# Side-chain swaps in a nanobody against a halobacterial transcriptional regulator

The target is a transcriptional regulator from Halobacteria, possibly a single domain of it: MDDELGDIRYIINSKYREYVILDLSEGISYPTKIKDNHDARLPNISRALTELQERDVVEVVADEHPGKLYALTDYGETLVERMYEEELF

Our starting nanobody, numbered sequentially along the chain, is: QVQLQESGGGLVQPGGSLRLSCAASGTTDNLKYLGWYRQAPGKERELVASITRRGGAAYAESVEGRFTISRDNVKNTLYLQMNSLKPEDTAMYYCRDFNSDSWGQGTQVTVSS

Predicted complex (target, then binder):
């Protein structure tokens, strides 16, 4: 069974999860920066971060003022590489 | 487990450049996320720049375009190239490994005419 394809489908089925992945593929980020980069609303970005964290695609790397910093996990980076290499966007 | 040591700080004139280094030693096989912080007298410590293992870099707005973070995964060394330095960049600069939450002891940068 190819669990990576299932998680890739999960990402592409929400524009907000796509926004999160696009930003974190560039480096560590935080919800307000992601929402501003994509002209989105903060609750939608925060929900997407929580959903991807539950799938071990993203993780909190620091929880400090003014908030949480997120990054792709090693698994998340693997998914992104596969998405680009196989053009699964 | 991870020991971090900064170097490269010093006194520089406005508009000058410095390159900071942070050497990591110990259990360095899991250095995923690294960053530079700074703390000026009377201010809170702030994240200046961060970098992922694969080189994805992010910057505080106050330094974007002037500072460049980089890393050498063979030497386990983190760098911060600081150009166009301003007096407000004066601070103690700290290296951090996010995964182990380890910090260096800091290196002083002073920008003064």
């Amino acid at each position: 069974m190819d669990d990576e394809l299932g998680d890739i489908r999960y990402i592409i089925n929400s524009k907000y999860r796509e926004y999160v992945i696009l930003d974190l593929s560039e480096g560590i980020s935080y919800p307000t920066k992601i929402k501003d980069n994509h002209d989105a609303r903060l609750p939608n970005i925060s929900r997407a971060l929580t959903e991807l964290q539950e799938r071990d695609v993203v993780e909190v790397v620091a929880d400090e003022h003014p908030g949480k910093l997120y990054a792709l996990t090693d698994y998340g980076e693997t998914l992104v590489e596969r998405m680009y290499e196989e053009e699964l966007f | 487990q991870v020991q971090l040591q900064e170097s490269g700080g010093g006194l520089v004139q406005p508009g000058g450049s410095l390159r900071l280094s942070c050497a990591a030693s110990g259990t360095t096989d899991n250095l995923k996320y690294l960053g530079w912080y700074r703390q000026a007298p009377g201010k809170e410590r702030e994240l200046v720049a961060s970098i992922t293992r694969r080189g994805g870099a992010a910057y505080a707005e106050s330094v974007e375009g002037r500072f460049t973070i980089s890393r050498d995964n063979v030497k386990n060394t983190l760098y911060l190239q600081m150009n166009s330095l301003k007096p407000e960049d004066t601070a103690m600069y700290y290296c951090r490994d996010f995964n182990s939450d380890s910090w260096g002891q800091g290196t002083q940068v002073t920008v003064s005419s």

Every structure and binding outcome here comes from prediction, and none from measurement.

Trial 1. Introduced into the binder's CDR2, S50W and A57V give a predicted affinity far below that of the parent, our best design so far. In the parent, S50 rests against the target's loop residue I28, and the backbone of A57 hydrogen-bonds to the backbone of target E26. After the swaps, the model cannot place the binder reliably. Tryptophan may be too bulky for a spot that holds a serine, but we cannot separate its effect from the valine's.

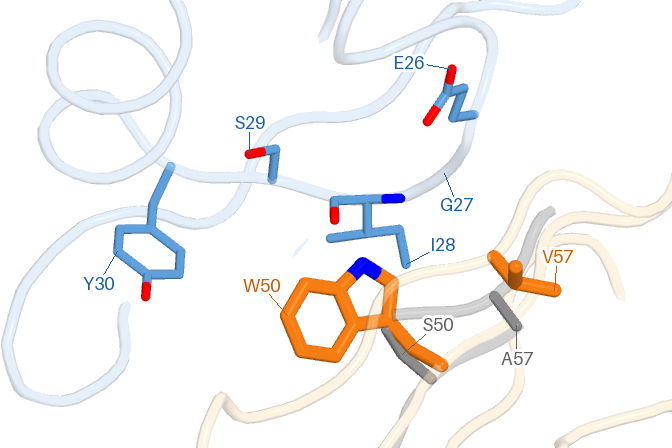
S50W and A57V beside target E26, G27 and I28, with old side chains in gray, new ones in orange and target residues in blue. Throughout, dashed lines are the polar contacts of just the one model drawn; the discussion ignores those that don't recur across predictions.

Trial 2. The CDR2 swap R53K makes the binder no better or worse in predicted binding, and the parent stays. R53 forms a salt bridge with the target's D74, whereas the lysine keeps the positive charge but finds no lasting partner. That particular bridge therefore looks dispensable.

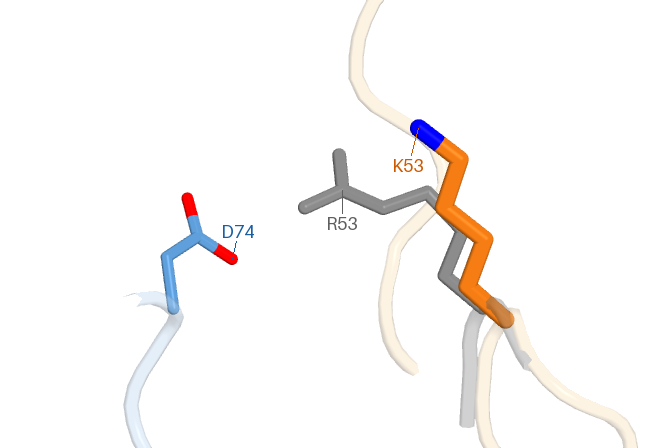
R53K near target D74.

Trial 3. F98N, in CDR3, is expected to render the binder far less potent than the parent. The phenylalanine lies against I28, V61 and A62 of the target, a nonpolar patch where a loop meets a strand. With asparagine there, no dependable complex emerges. This swap comes alone, so the loss belongs to it, probably because a small polar amide cannot cover the patch as an aromatic ring does.

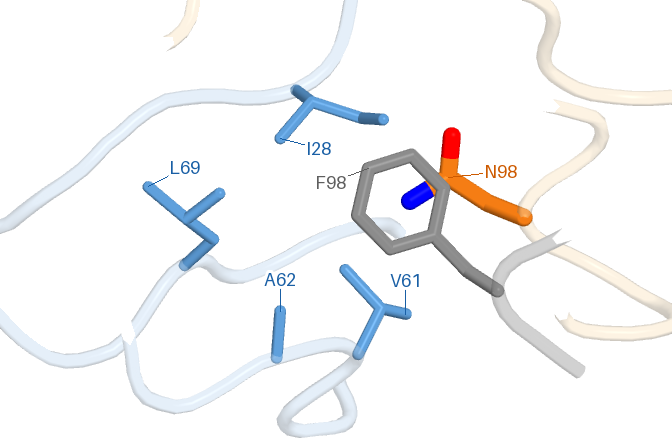
F98N with target I28, V61, A62 and L69.

Trial 4. The CDR2 pair G56A and A58L seems to hurt predicted binding badly. In the parent, G56 only brushes the target's E26 and G27, and A58 only brushes its I28 and K33. Both swaps add nonpolar bulk, and the binder's placement becomes uncertain. Such faint starting contacts do not explain so large a loss.

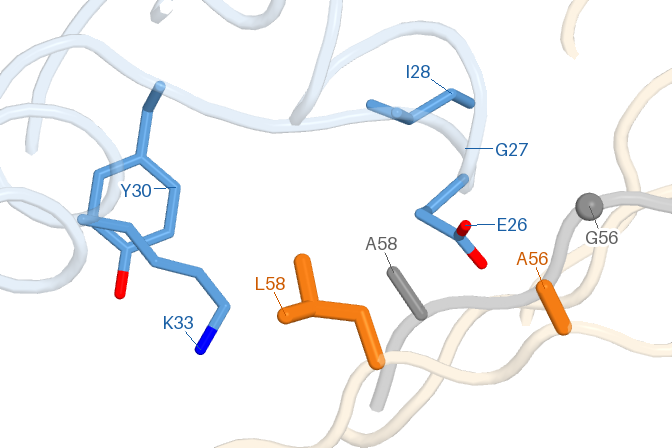
A58L and G56A near target E26, G27, I28, Y30 and K33.

Trial 5. We change the binder by Y33I in CDR1, S50I in CDR2 and F98V in CDR3, and what follows is a severe impairment of modelled binding. The parent's Y33 packs against target I28, V61 and A71, and hydrogen-bonds to target E59 and the backbone of L72. Binder S50 and F98 also meet I28. The variant has no trustworthy docking arrangement. Its new side chains are all hydrophobic, but giving up both rings and the tyrosine hydroxyl plausibly costs too much, though no one swap can be blamed.

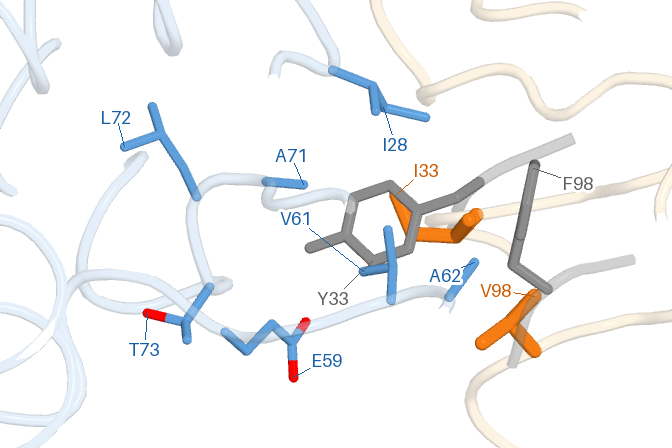
Y33I and F98V with target I28, E59, V61, A62, A71 and L72.

Trial 6. Together in CDR2, G56H, A58F and Y59W give a lower predicted affinity. The original residues sit at the rim, with G56 grazing the target's E26 and G27, A58 its I28 and K33, and Y59 its K33. With a larger side chain at each position, the model no longer settles on a complex. The rim may not take all that bulk at once, but this tells us little about any one ring.

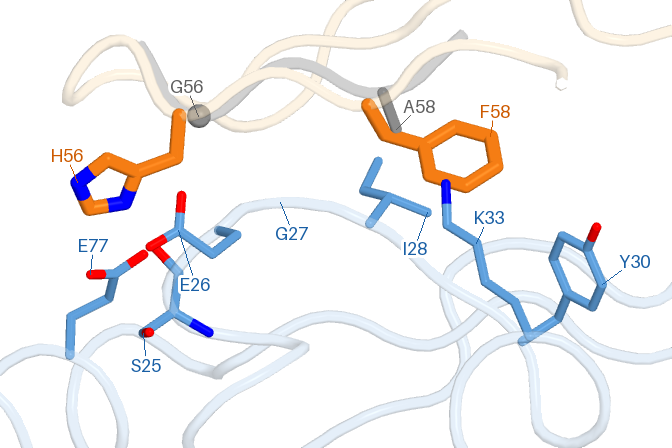
A58F and G56H near target E26, G27, I28, Y30 and K33.

Trial 7. R54K in CDR2 and F98H in CDR3 make the binder bind far worse, according to the prediction. R54 lies along the target's helical E77 and forms salt bridges with E77 and E81, while F98 covers the nonpolar patch. The new design cannot be positioned with confidence. Histidine is more polar than phenylalanine, so the result echoes F98N, although losing arginine's broad charged group may also contribute.

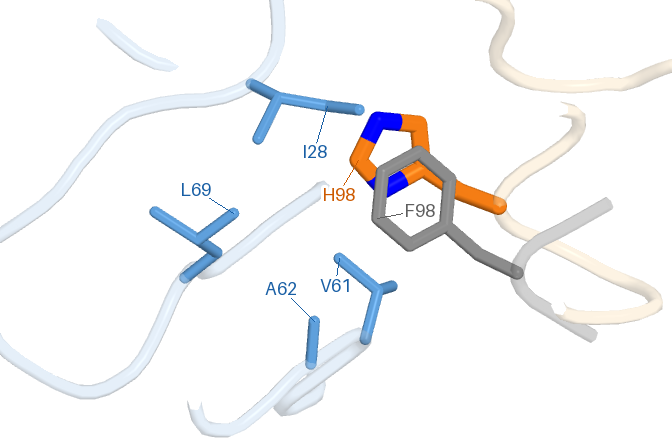
F98H with target I28, V61, A62 and L69.

Trial 8. R53K and G56K, both in CDR2, are predicted to render the binder more potent, and this design becomes the parent. Position 53 again gives up its bridge to target D74. K56 skims the target's S25, E26 and G27, little more than glycine does. Elsewhere, the binder's L47 and F98 gain packing on target L69, while F98 leaves I28 and V61, and A57 loses its backbone bond to E26. Since R53K alone is neutral, G56K is the likelier contributor. Its positive charge may suit this acidic surface, but the contacts offer no clear explanation.

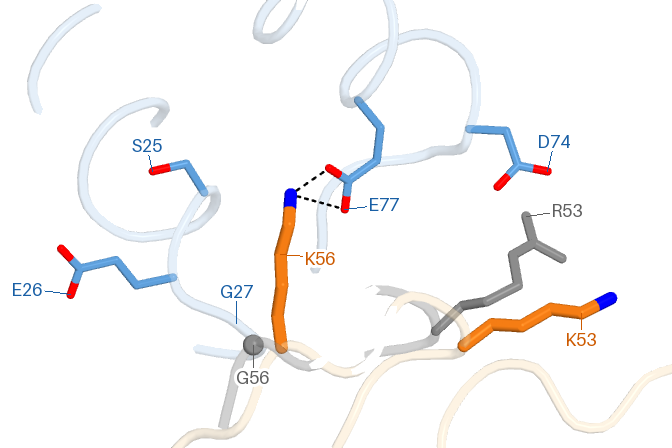
G56K and R53K near target S25, E26, G27, D74 and E77.

Trial 9. The CDR2 trio S50I, A57L and A58F seems to help predicted binding greatly, and we carry it forward. The binder shifts on the target. Where serine meets only target I28, I50 reaches V61 too. Position 57 goes from grazing target E26 to a backbone-to-backbone hydrogen bond with I28. F58 replaces alanine's faint touch with packing against the target's I28, Y30, P66 and L69.

Around them, binder T52 now meets target I28, and binder K56 lies on G27 and hydrogen-bonds to the backbone of S25. The binder's Y33 loses I28 and its bond to L72, and its L47 leaves L69. The gain plausibly comes from burying more nonpolar surface, but the credit is shared. S50I and A58F also appear in trials 5 and 6, so their value seems to depend on the surrounding residues.

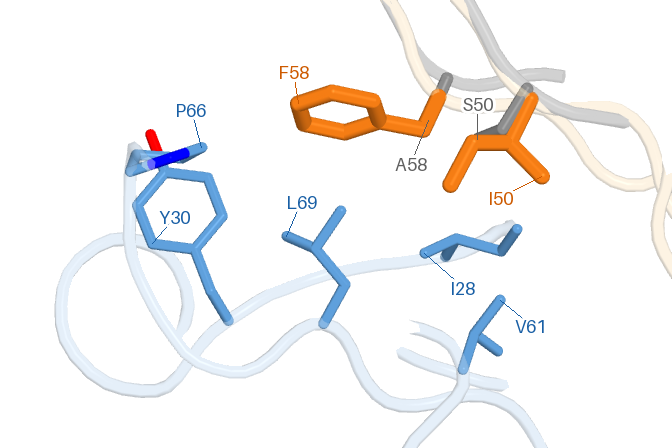
A58F and S50I with target I28, Y30, V61, P66 and L69, with the old binder laid onto the new pose.

Trial 10. We change CDR2 by I50S and R54K, and a steep drop in computed binding follows. In the parent, I50 sits against target I28 and V61, while R54 lies along target E77 and pairs with E81. No reliable complex remains. Serine offers less nonpolar surface, and lysine has fewer ways to hydrogen-bond to an acid than arginine, so either or both could be responsible.

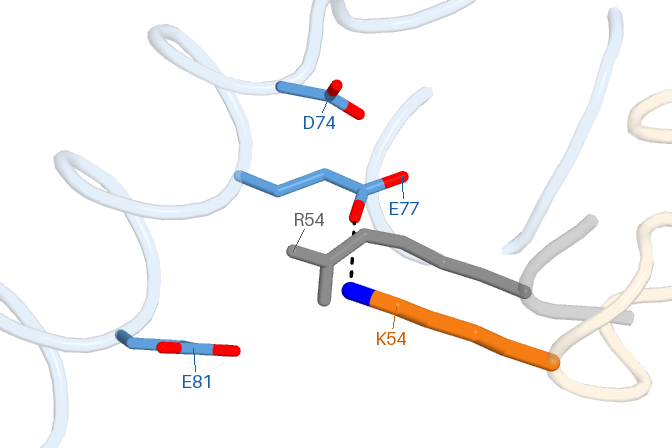
R54K near target D74, E77 and E81.

Trial 11. Introduced into CDR1, N30D leaves the predicted affinity about where it is, and we keep the parent. Neither asparagine nor aspartate makes a steady contact with the target. The added negative charge is presumably too far from the interface to matter.

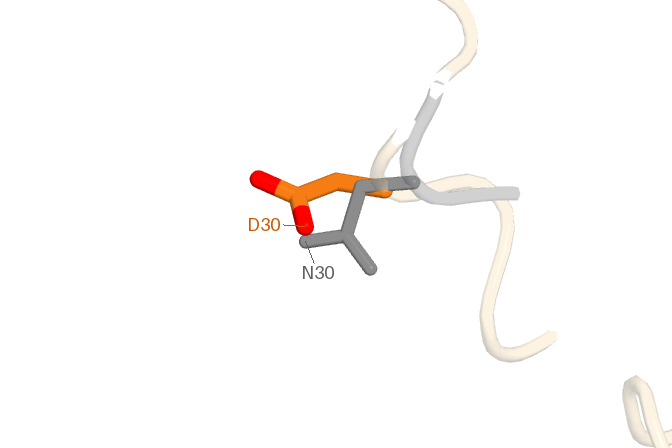
N30D, with no target residue close enough to be drawn.

Trial 12. T52S, in CDR2, makes the binder bind better in the model, giving us a new parent. Threonine leans on target I28, whereas serine, shorter by a methyl group, has no persistent contact. Meanwhile, the binder's Y33 regains its packing against I28. Removing the methyl may leave room for the tyrosine to make the more useful contact.

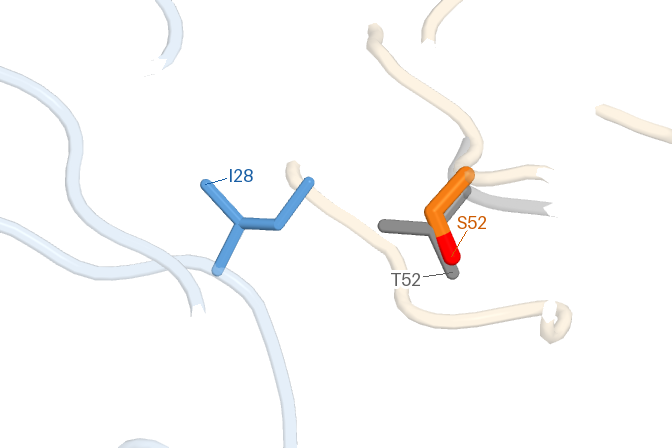
T52S beside target I28.

Trial 13. I50S and K56G in CDR2, with N99R in CDR3, are expected to render the binder far less potent. I50's packing on target I28 and V61 dwindles to a light touch on I28. The parent's K56 bonds to the target's S25 backbone, lies on G27 and forms a salt bridge with E77, but glycine merely grazes E26. R99, unlike the idle asparagine, pairs with target E59 and D74.

The binder also moves, so that its K32 trades target E59 for D74 and E77, and its Y33 loses hold of E59. The new salt bridges apparently cannot make up for the lost packing and hydrogen bonds, though we cannot judge N99R on its own.

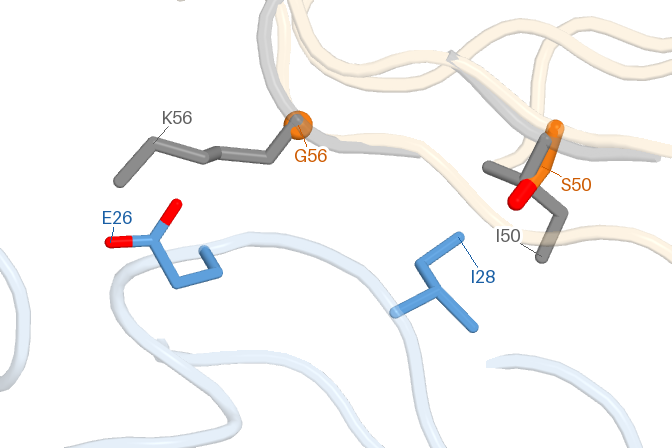
K56G and I50S near target E26 and I28, with the old binder laid onto the new pose.

Trial 14. Y33V in CDR1, with R54Y and K56Y in CDR2, seems to hurt predicted binding severely. The parent's Y33 packs against target I28, E59, V61 and A71 and hydrogen-bonds to E59, while R54 and K56 pair with target D74 and E77 respectively. The variant yields no convincing complex. Valine lacks tyrosine's reach and hydroxyl, and the new tyrosines bring no charge to the acidic helix, so there are several likely causes.

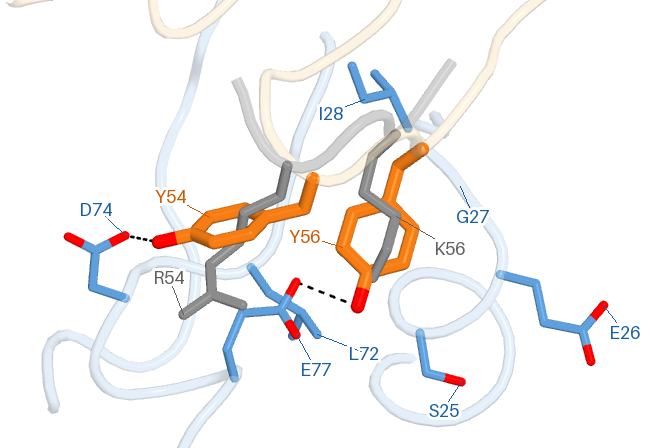
K56Y and R54Y near target S25, G27, D74 and E77.

Trial 15. We change the binder by Y33G in CDR1 and L57S in CDR2, and the modelled result is a large loss of binding. Glycine removes the whole side chain that spans the target's I28, E59, V61 and A71. L57 bonds to target I28 through its backbone, which serine could in principle do too, but the binder's position is now unresolved. The missing ring is the more obvious suspect, though the swaps are not separated.

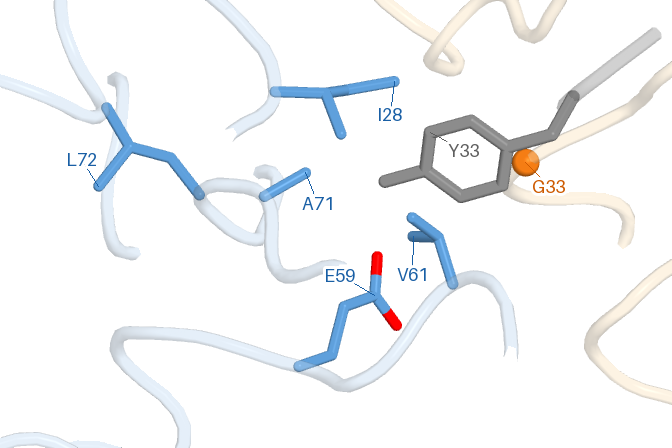
Y33G with target I28, E59, V61 and A71.

Trial 16. Introduced alone into CDR2, F58R lowers the predicted affinity. Phenylalanine nestles among the target's I28, Y30, P66 and L69. Arginine keeps only I28, adding a hydrogen bond to its backbone, and brings a positive charge close to target K33. Binder I50 also loses target V61. Lost packing and charge repulsion probably outweigh the new bond.

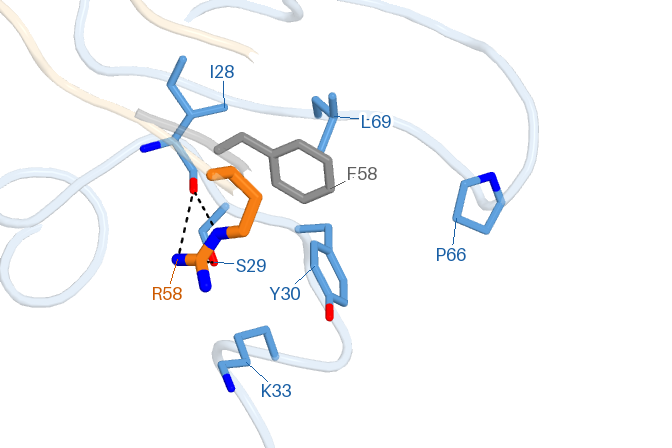
F58R with target I28, Y30, K33, P66 and L69.

The best design overall comes from trial 12 and carries S50I, T52S, R53K, G56K, A57L and A58F, all in CDR2. It has a confidently modelled interface and is predicted to bind far better than the start. Its sequence is: QVQLQESGGGLVQPGGSLRLSCAASGTTDNLKYLGWYRQAPGKERELVAIISKRGKLFYAESVEGRFTISRDNVKNTLYLQMNSLKPEDTAMYYCRDFNSDSWGQGTQVTVSS

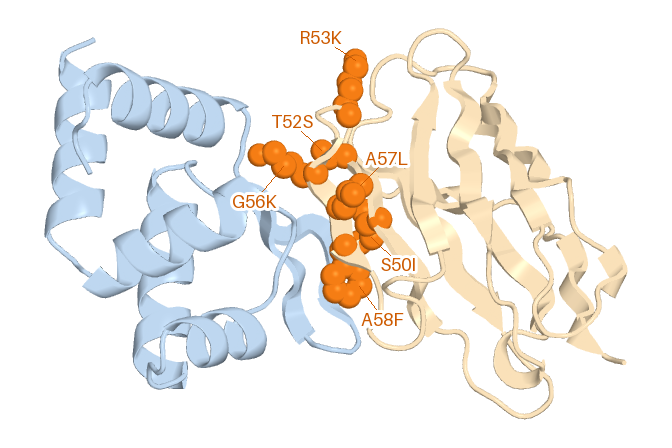
The final complex, with the target in pale blue, the binder in pale orange and the side chains that differ from the start as orange spheres.

So what does this target want? The predictions favor covering its nonpolar surface around I28 and V61. On the binder, that means tyrosine at 33, which also hydrogen-bonds to target E59, and phenylalanine at 98, against target V61 and A62. It also means isoleucine at 50, phenylalanine at 58 reaching target Y30, P66 and L69, and a small serine at 52. The backbone of binder L57 pairs with that of target I28.

Around this core, the predictions favor polar partners for the target's acids: binder K32 for E59, R54 for D74, K56 for E77, and the framework's Y37 for E64. Binder positions 30 and 53 tolerate the modest swaps tried. The models argue against a small polar residue at 98 and a positive charge at 58, near target K33. Less conclusively, since these swaps come in groups, they also argue against shrinking Y33, replacing R54, or giving up core packing in exchange for extra salt bridges.